Editing a nanobody against a bacterial DUF433 protein

The target is a bacterial DUF433 domain-containing protein, possibly just one domain of it.

Target sequence: MESQPGVCGGEACIVRTRIPVWVLVQARRLNTSEADLLLAYPTLRAEDLANAWAYHRSHPEEIERQIQANEAA

Starting nanobody: QVQLVESGGGLVQAGGSLRLSCAASGFTLRNSYAAWYRQAPGKEREWVAAIDDEGGIIRYADSVKGRFTISRDNAKNTVYLQMNSLKPEDTAVYYCNVLRLGGTSPSREYWGQGTQVTVSA

In silico complex, binder last:
Amino acid sequence: MESQPGVCGGEACIVRTRIPVWVLVQARRLNTSEADLLLAYPTLRAEDLANAWAYHRSHPEEIERQIQANEAA
Amino acid sequence: QVQLVESGGGLVQAGGSLRLSCAASGFTLRNSYAAWYRQAPGKEREWVAAIDDEGGIIRYADSVKGRFTISRDNAKNTVYLQMNSLKPEDTAVYYCNVLRLGGTSPSREYWGQGTQVTVSA
Repeated sequence: MESQPGVCGGEACIVRTRIPVWVLVQARRLNTSEADLLLAYPTLRAEDLANAWAYHRSHPEEIERQIQANEAA
Repeated sequence: QVQLVESGGGLVQAGGSLRLSCAASGFTLRNSYAAWYRQAPGKEREWVAAIDDEGGIIRYADSVKGRFTISRDNAKNTVYLQMNSLKPEDTAVYYCNVLRLGGTSPSREYWGQGTQVTVSA
């Protein structure tokens, strides 16, 4: 079992990179491929994406709130 | 006011060069991932280049490798894309993307409005 995301600034994140899960989810909604995510955020690894997707599946309302909060800001 | 403003686009002949700038205001680019994307008419947005939060790791799409250079100048709060040996297929709107990493506060992602690059044959 891959490690779960940690918390950065109150948001679930890939702790090593400080990239929030919601950022990765939003990028997929905007049609950025997984391959392009690994290139655009070069500190990420493929297993980080798998952990992010698992987190999103079990916390969909949290991630949606975070995406909308960023858009409103 | 938080903004990213791209500039430096324009019309250029094939083989020419342009330097795009992305100036951030209302926040510092320190501790930010930055990237350039582009979108040609009738096509999906595509990633072009990225630079990590410290500038140590840089990546390019295969279609621009060797021709484009991304850089950052945190003192000027600006990200750059130097585009050399331009081809007509580089014609697109170029967008700056910044993920500002949060410490004790939430992270924020910003997009610029885009700058048009047109490369004539």

The site combines helix residues, including T17, V23, L39, A40 and N70, with loop residues, including G9, E11, R18 to P20 and Y41 to T43. All structures and outcomes here come from computation, not from experiment. Numbering is sequential along each chain, with no antibody scheme. Residues belong to the nanobody unless marked as the target's, and each variant is compared with the parent, the best design so far.

S107 in CDR3 lies against target P20 and hydrogen bonds through its backbone to target E11. What does S107->R do?

Result: Computed binding goes down, and the model cannot place the nanobody reliably. Arginine may be too bulky here, despite the nearby glutamate.

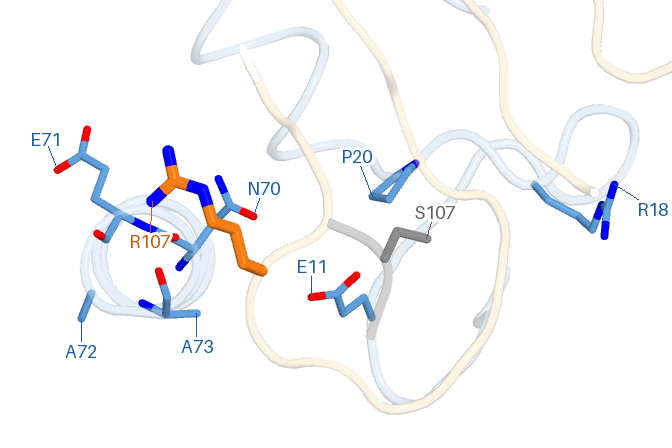
S107->R laid onto the parent's pose near target E11, R18 and P20, with the old side chain gray, the new one orange and target residues blue. In every panel, a dashed line is a polar contact in that particular model; the discussion ignores those that don't recur across predictions.

S105 in CDR3 only grazes target G9. How does S105->R compare?

Result: It scores level with the parent. Arginine also just brushes G9, so this side chain probably contributes little.

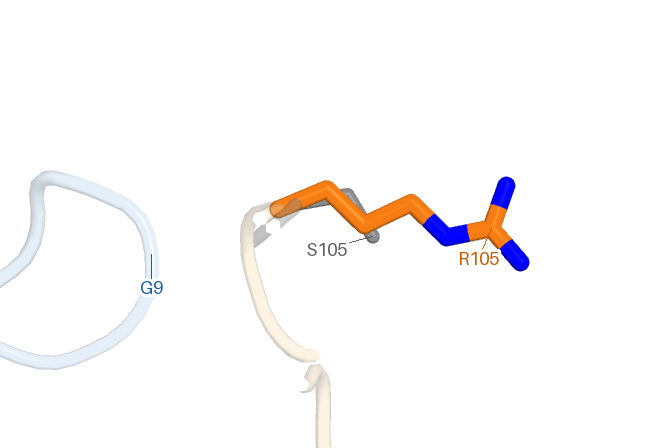
S105->R beside target G9.

I57 in CDR2 rests on target P42. What happens with I57->E?

Result: Predicted affinity is about the same. Glutamate still meets P42, perhaps through the nonpolar stem of its side chain.

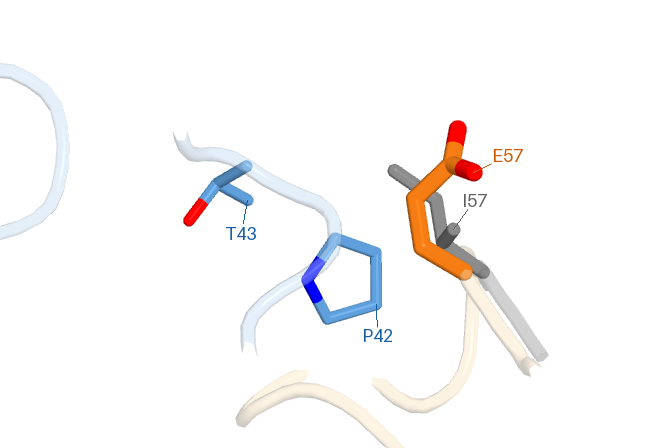
I57->E with target P42 and T43.

R59 in CDR2 contacts target L39 and P42, L99 in CDR3 sits against target I19, V23 and Y41, and S105 skims target G9. How does R59->K + L99->I + S105->L fare?

Result: The variant is predicted to bind more weakly, with an uncertain pose. Isoleucine branches nearer the backbone and may fit that hydrophobic patch poorly, but the edits cannot be separated.

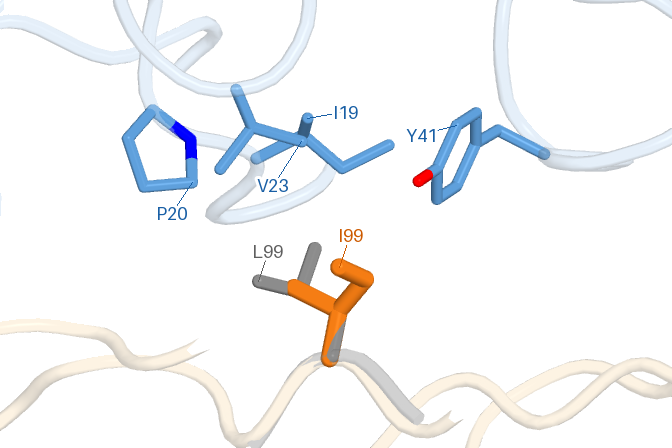
L99->I among target I19, P20, V23 and Y41.

What about I57->V + L99->F + T104->N, which alters the contact with target P42, the leucine on the hydrophobic patch, and a CDR3 residue grazing target G9?

Result: It scores far below the parent and yields no dependable pose. Phenylalanine could crowd the patch, although the other edits may share the cost.

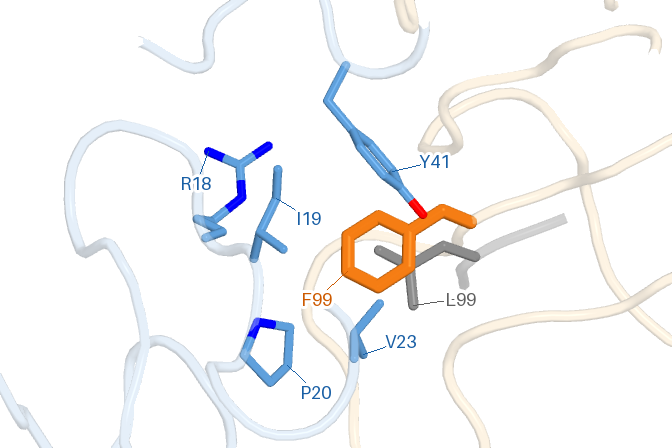
L99->F with target R18, I19, V23 and Y41.

N31 in CDR1 makes only glancing contact with target R18. What follows from N31->G?

Result: Computed binding hardly moves. Glycine has no lasting contact with the target, suggesting that the asparagine is dispensable.

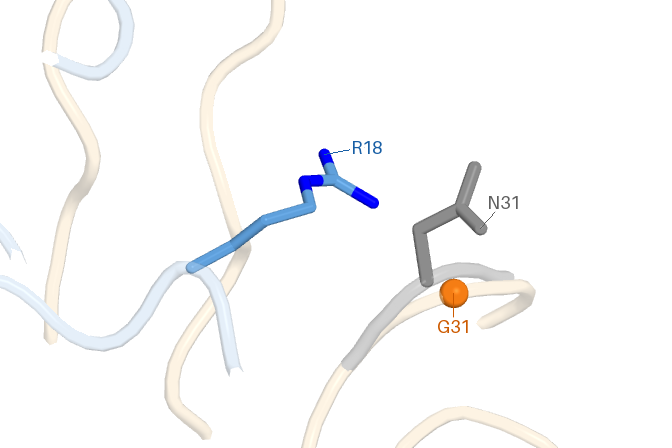
N31->G near target R18.

S105 lies by target G9, S107 by target E11 and P20, and R108 against target N70 and A73. How does S105->N + S107->R + R108->K change this stretch of CDR3?

Result: Predicted affinity is lower and the pose is unresolved. S107->R is unfavorable alone and could explain this, leaving the other edits untested in isolation.

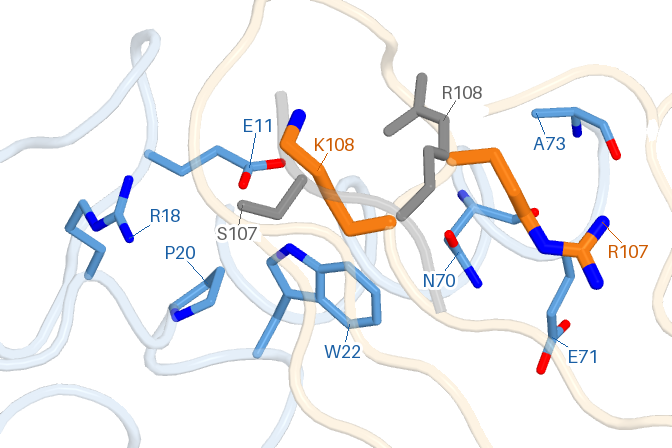
S107->R + R108->K laid onto the parent's pose near target E11, P20, N70 and A73.

L101 in CDR3 leans on target R18. What is the effect of L101->V?

Result: The variant scores about even with the parent. Valine still reaches R18, N31 gains a hydrogen bond to that arginine, and Y33 now packs against target T43. A smaller aliphatic side chain seems sufficient.

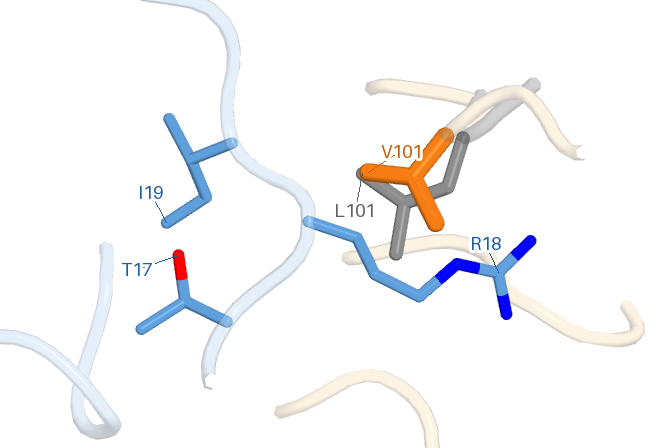
L101->V with target T17, R18 and I19.

I57 meets target P42, N97 in CDR3 brushes target Y41, and L101 meets target R18. Where does I57->L + N97->I + L101->R land?

Result: Below the parent, with no trustworthy pose. Placing arginine beside target R18 may cause repulsion, though no single edit can be blamed.

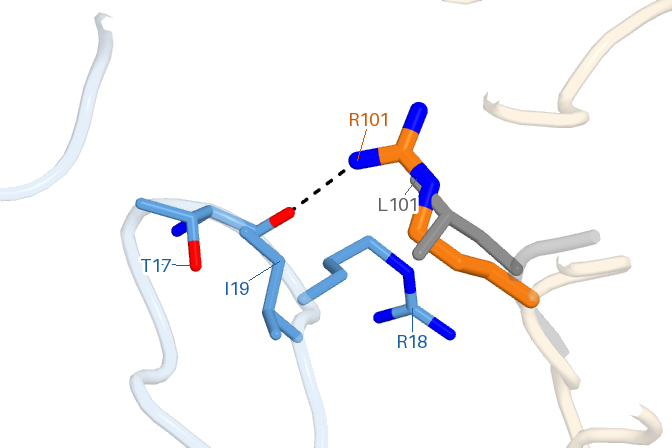
L101->R with target T17, R18 and I19.

P106 in CDR3 rests against target E11. What does P106->L bring?

Result: This edit is expected to reduce affinity, and the placement becomes uncertain. Proline restricts the backbone, so it may hold the loop in a useful shape.

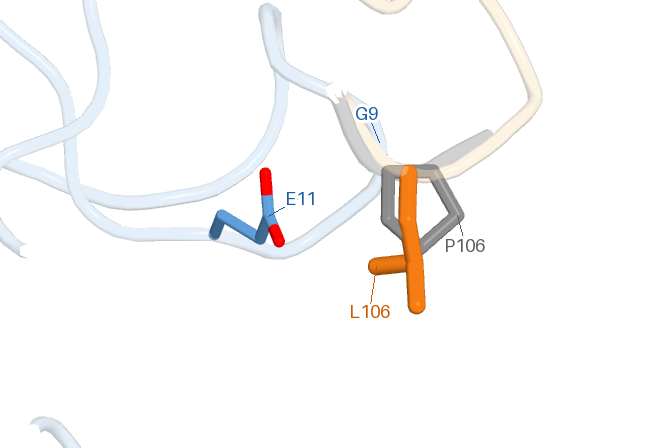
P106->L near target G9 and E11.

I57 contacts target P42, L101 contacts target R18, and G103 in CDR3 skims target G9. How does I57->T + L101->I + G103->L do?

Result: Predicted affinity is essentially unchanged. T57 and I101 keep their partners, L103 reaches target R18, and P106 loses touch with target E11. That loss hints that the proline matters more for shape than for contact.

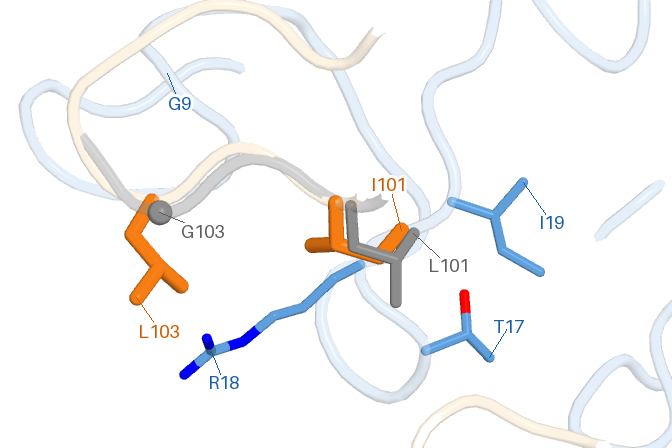
G103->L + L101->I with target G9, T17, R18 and I19.

E109 in CDR3 hydrogen bonds through its backbone to target N70. What does the charge reversal E109->K do?

Result: Computed binding holds steady. The backbone bond remains, lysine adds a hydrogen bond to target Q26, and Y33 packs against target T43. The new bond may merely replace one with water.

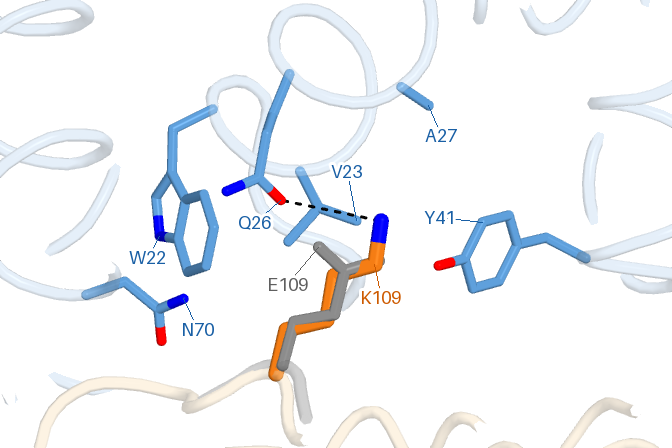
E109->K with target W22, Q26 and N70.

N31 borders target R18, L99 covers target I19, V23 and Y41, and P106 meets target E11. What comes of N31->Y + L99->I + P106->Y?

Result: Predicted affinity is much lower, and no convincing pose emerges. Losing the proline and reshaping residue 99 both echo earlier setbacks, but their shares are unknown.

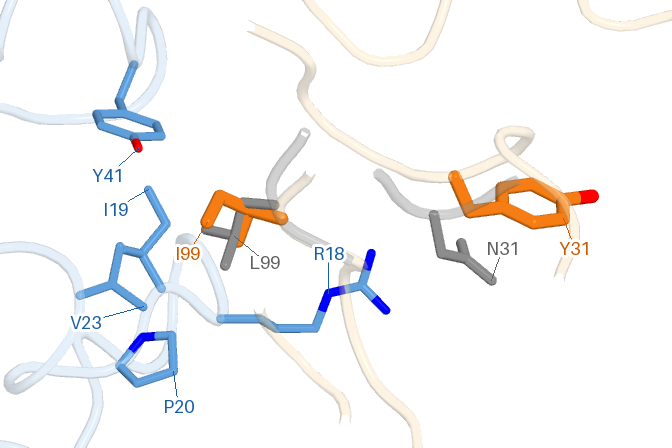
L99->I + N31->Y with target R18, I19, V23 and Y41.

Y33 in CDR1 hydrogen bonds to target T43 and the backbone of target T17 while lying against target I19, Y41 and P42. N31 and T104 graze target R18 and G9, respectively. How does N31->F + Y33->L + T104->I compare?

Result: Computed binding goes down, leaving the pose in doubt. Leucine lacks tyrosine's ring and hydroxyl, making it the likeliest cause, though not an isolated one.

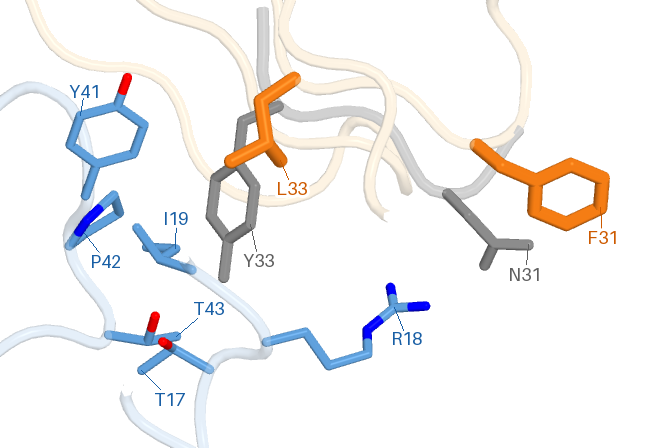
Y33->L + N31->F with target T17, R18, Y41, P42 and T43.

D53 in CDR2 has no stable target contact, G103 skims target G9, and E109 bonds through its backbone to target N70. What does D53->P + G103->D + E109->L give?

Result: The variant is predicted to bind much more tightly and becomes the parent, carrying all three edits forward. D103 forms a backbone-to-backbone hydrogen bond with target G9, L109 keeps the N70 bond, and P53 stays off the target. Y33 packs against target T43, but it also does so in variants that gain nothing. Proline may stiffen CDR2, and leucine may suit the nearby target W22, yet no edit can be credited alone.

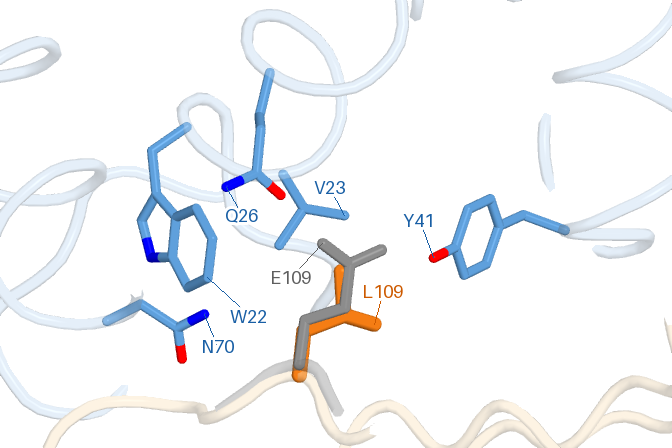
E109->L with target W22, V23, Q26, Y41 and N70.

In this new parent, I57 still rests on target P42. What does I57->L do by itself?

Result: Predicted affinity is higher, so the edit is kept. Leucine contacts target T43 as well as P42, probably because it branches farther from the backbone. Its earlier appearance in a lower-scoring variant likely reflects the accompanying edits or the different parent.

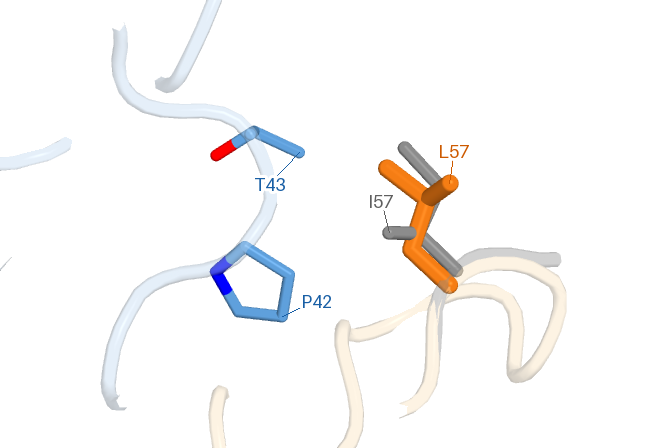
I57->L with target P42 and T43.

Y33 spans target T17, I19 and Y41 to T43, D103 pairs with the backbone of target G9, and S107 meets target E11 and P20. What happens with Y33->S + D103->I + S107->T?

Result: Computed binding falls sharply, and the pose shifts. S33 has no steady hold on the target, A50 leaves target A40, and L57 leaves target P42 and T43. Framework R45 now meets target L30 and N31, and W47 bonds through its backbone to target D36. I103 and T107 retain their contacts, with T107 adding target W22, so losing tyrosine is the most plausible cause.

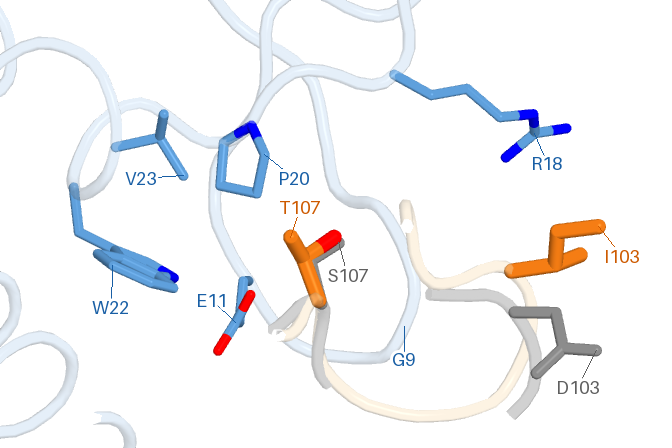
S107->T + D103->I with target G9, E11, P20 and W22.

The best design is the start with D53->P + I57->L + G103->D + E109->L. It scores far above the starting nanobody and has a confidently modelled interface, in which L109 lies against target W22 and the G102 backbone bonds to target R18.

Final sequence: QVQLVESGGGLVQAGGSLRLSCAASGFTLRNSYAAWYRQAPGKEREWVAAIDPEGGLIRYADSVKGRFTISRDNAKNTVYLQMNSLKPEDTAVYYCNVLRLGDTSPSRLYWGQGTQVTVSA

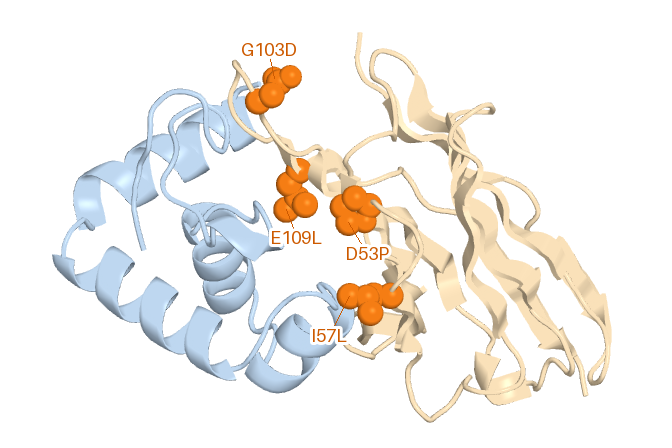
The final complex, with the target pale blue, the nanobody pale orange and the changed side chains as orange spheres.

Against this target, the predictions favor a tyrosine at 33 that combines packing with hydrogen bonds, and a leucine at 99 on target I19, V23 and Y41. Every variant replacing either scores lower, although always alongside other edits. Along target L39 to T43, they favor leucine at 57, accompanied by the retained W47, A50 and R59.

In CDR3, they favor proline at 106, a small residue at 107 and an aliphatic one at 101, with R108 retained against target N70 and A73. Backbone hydrogen bonds from 102, 103, 107 and 109 fasten the modelled loop to the target. P53, D103 and L109 are supported as a set, while 31 and 105 tolerate the single edits tried. The clearest things to avoid are arginine at 107 and leucine at 106, and arginine at 101 is suspect.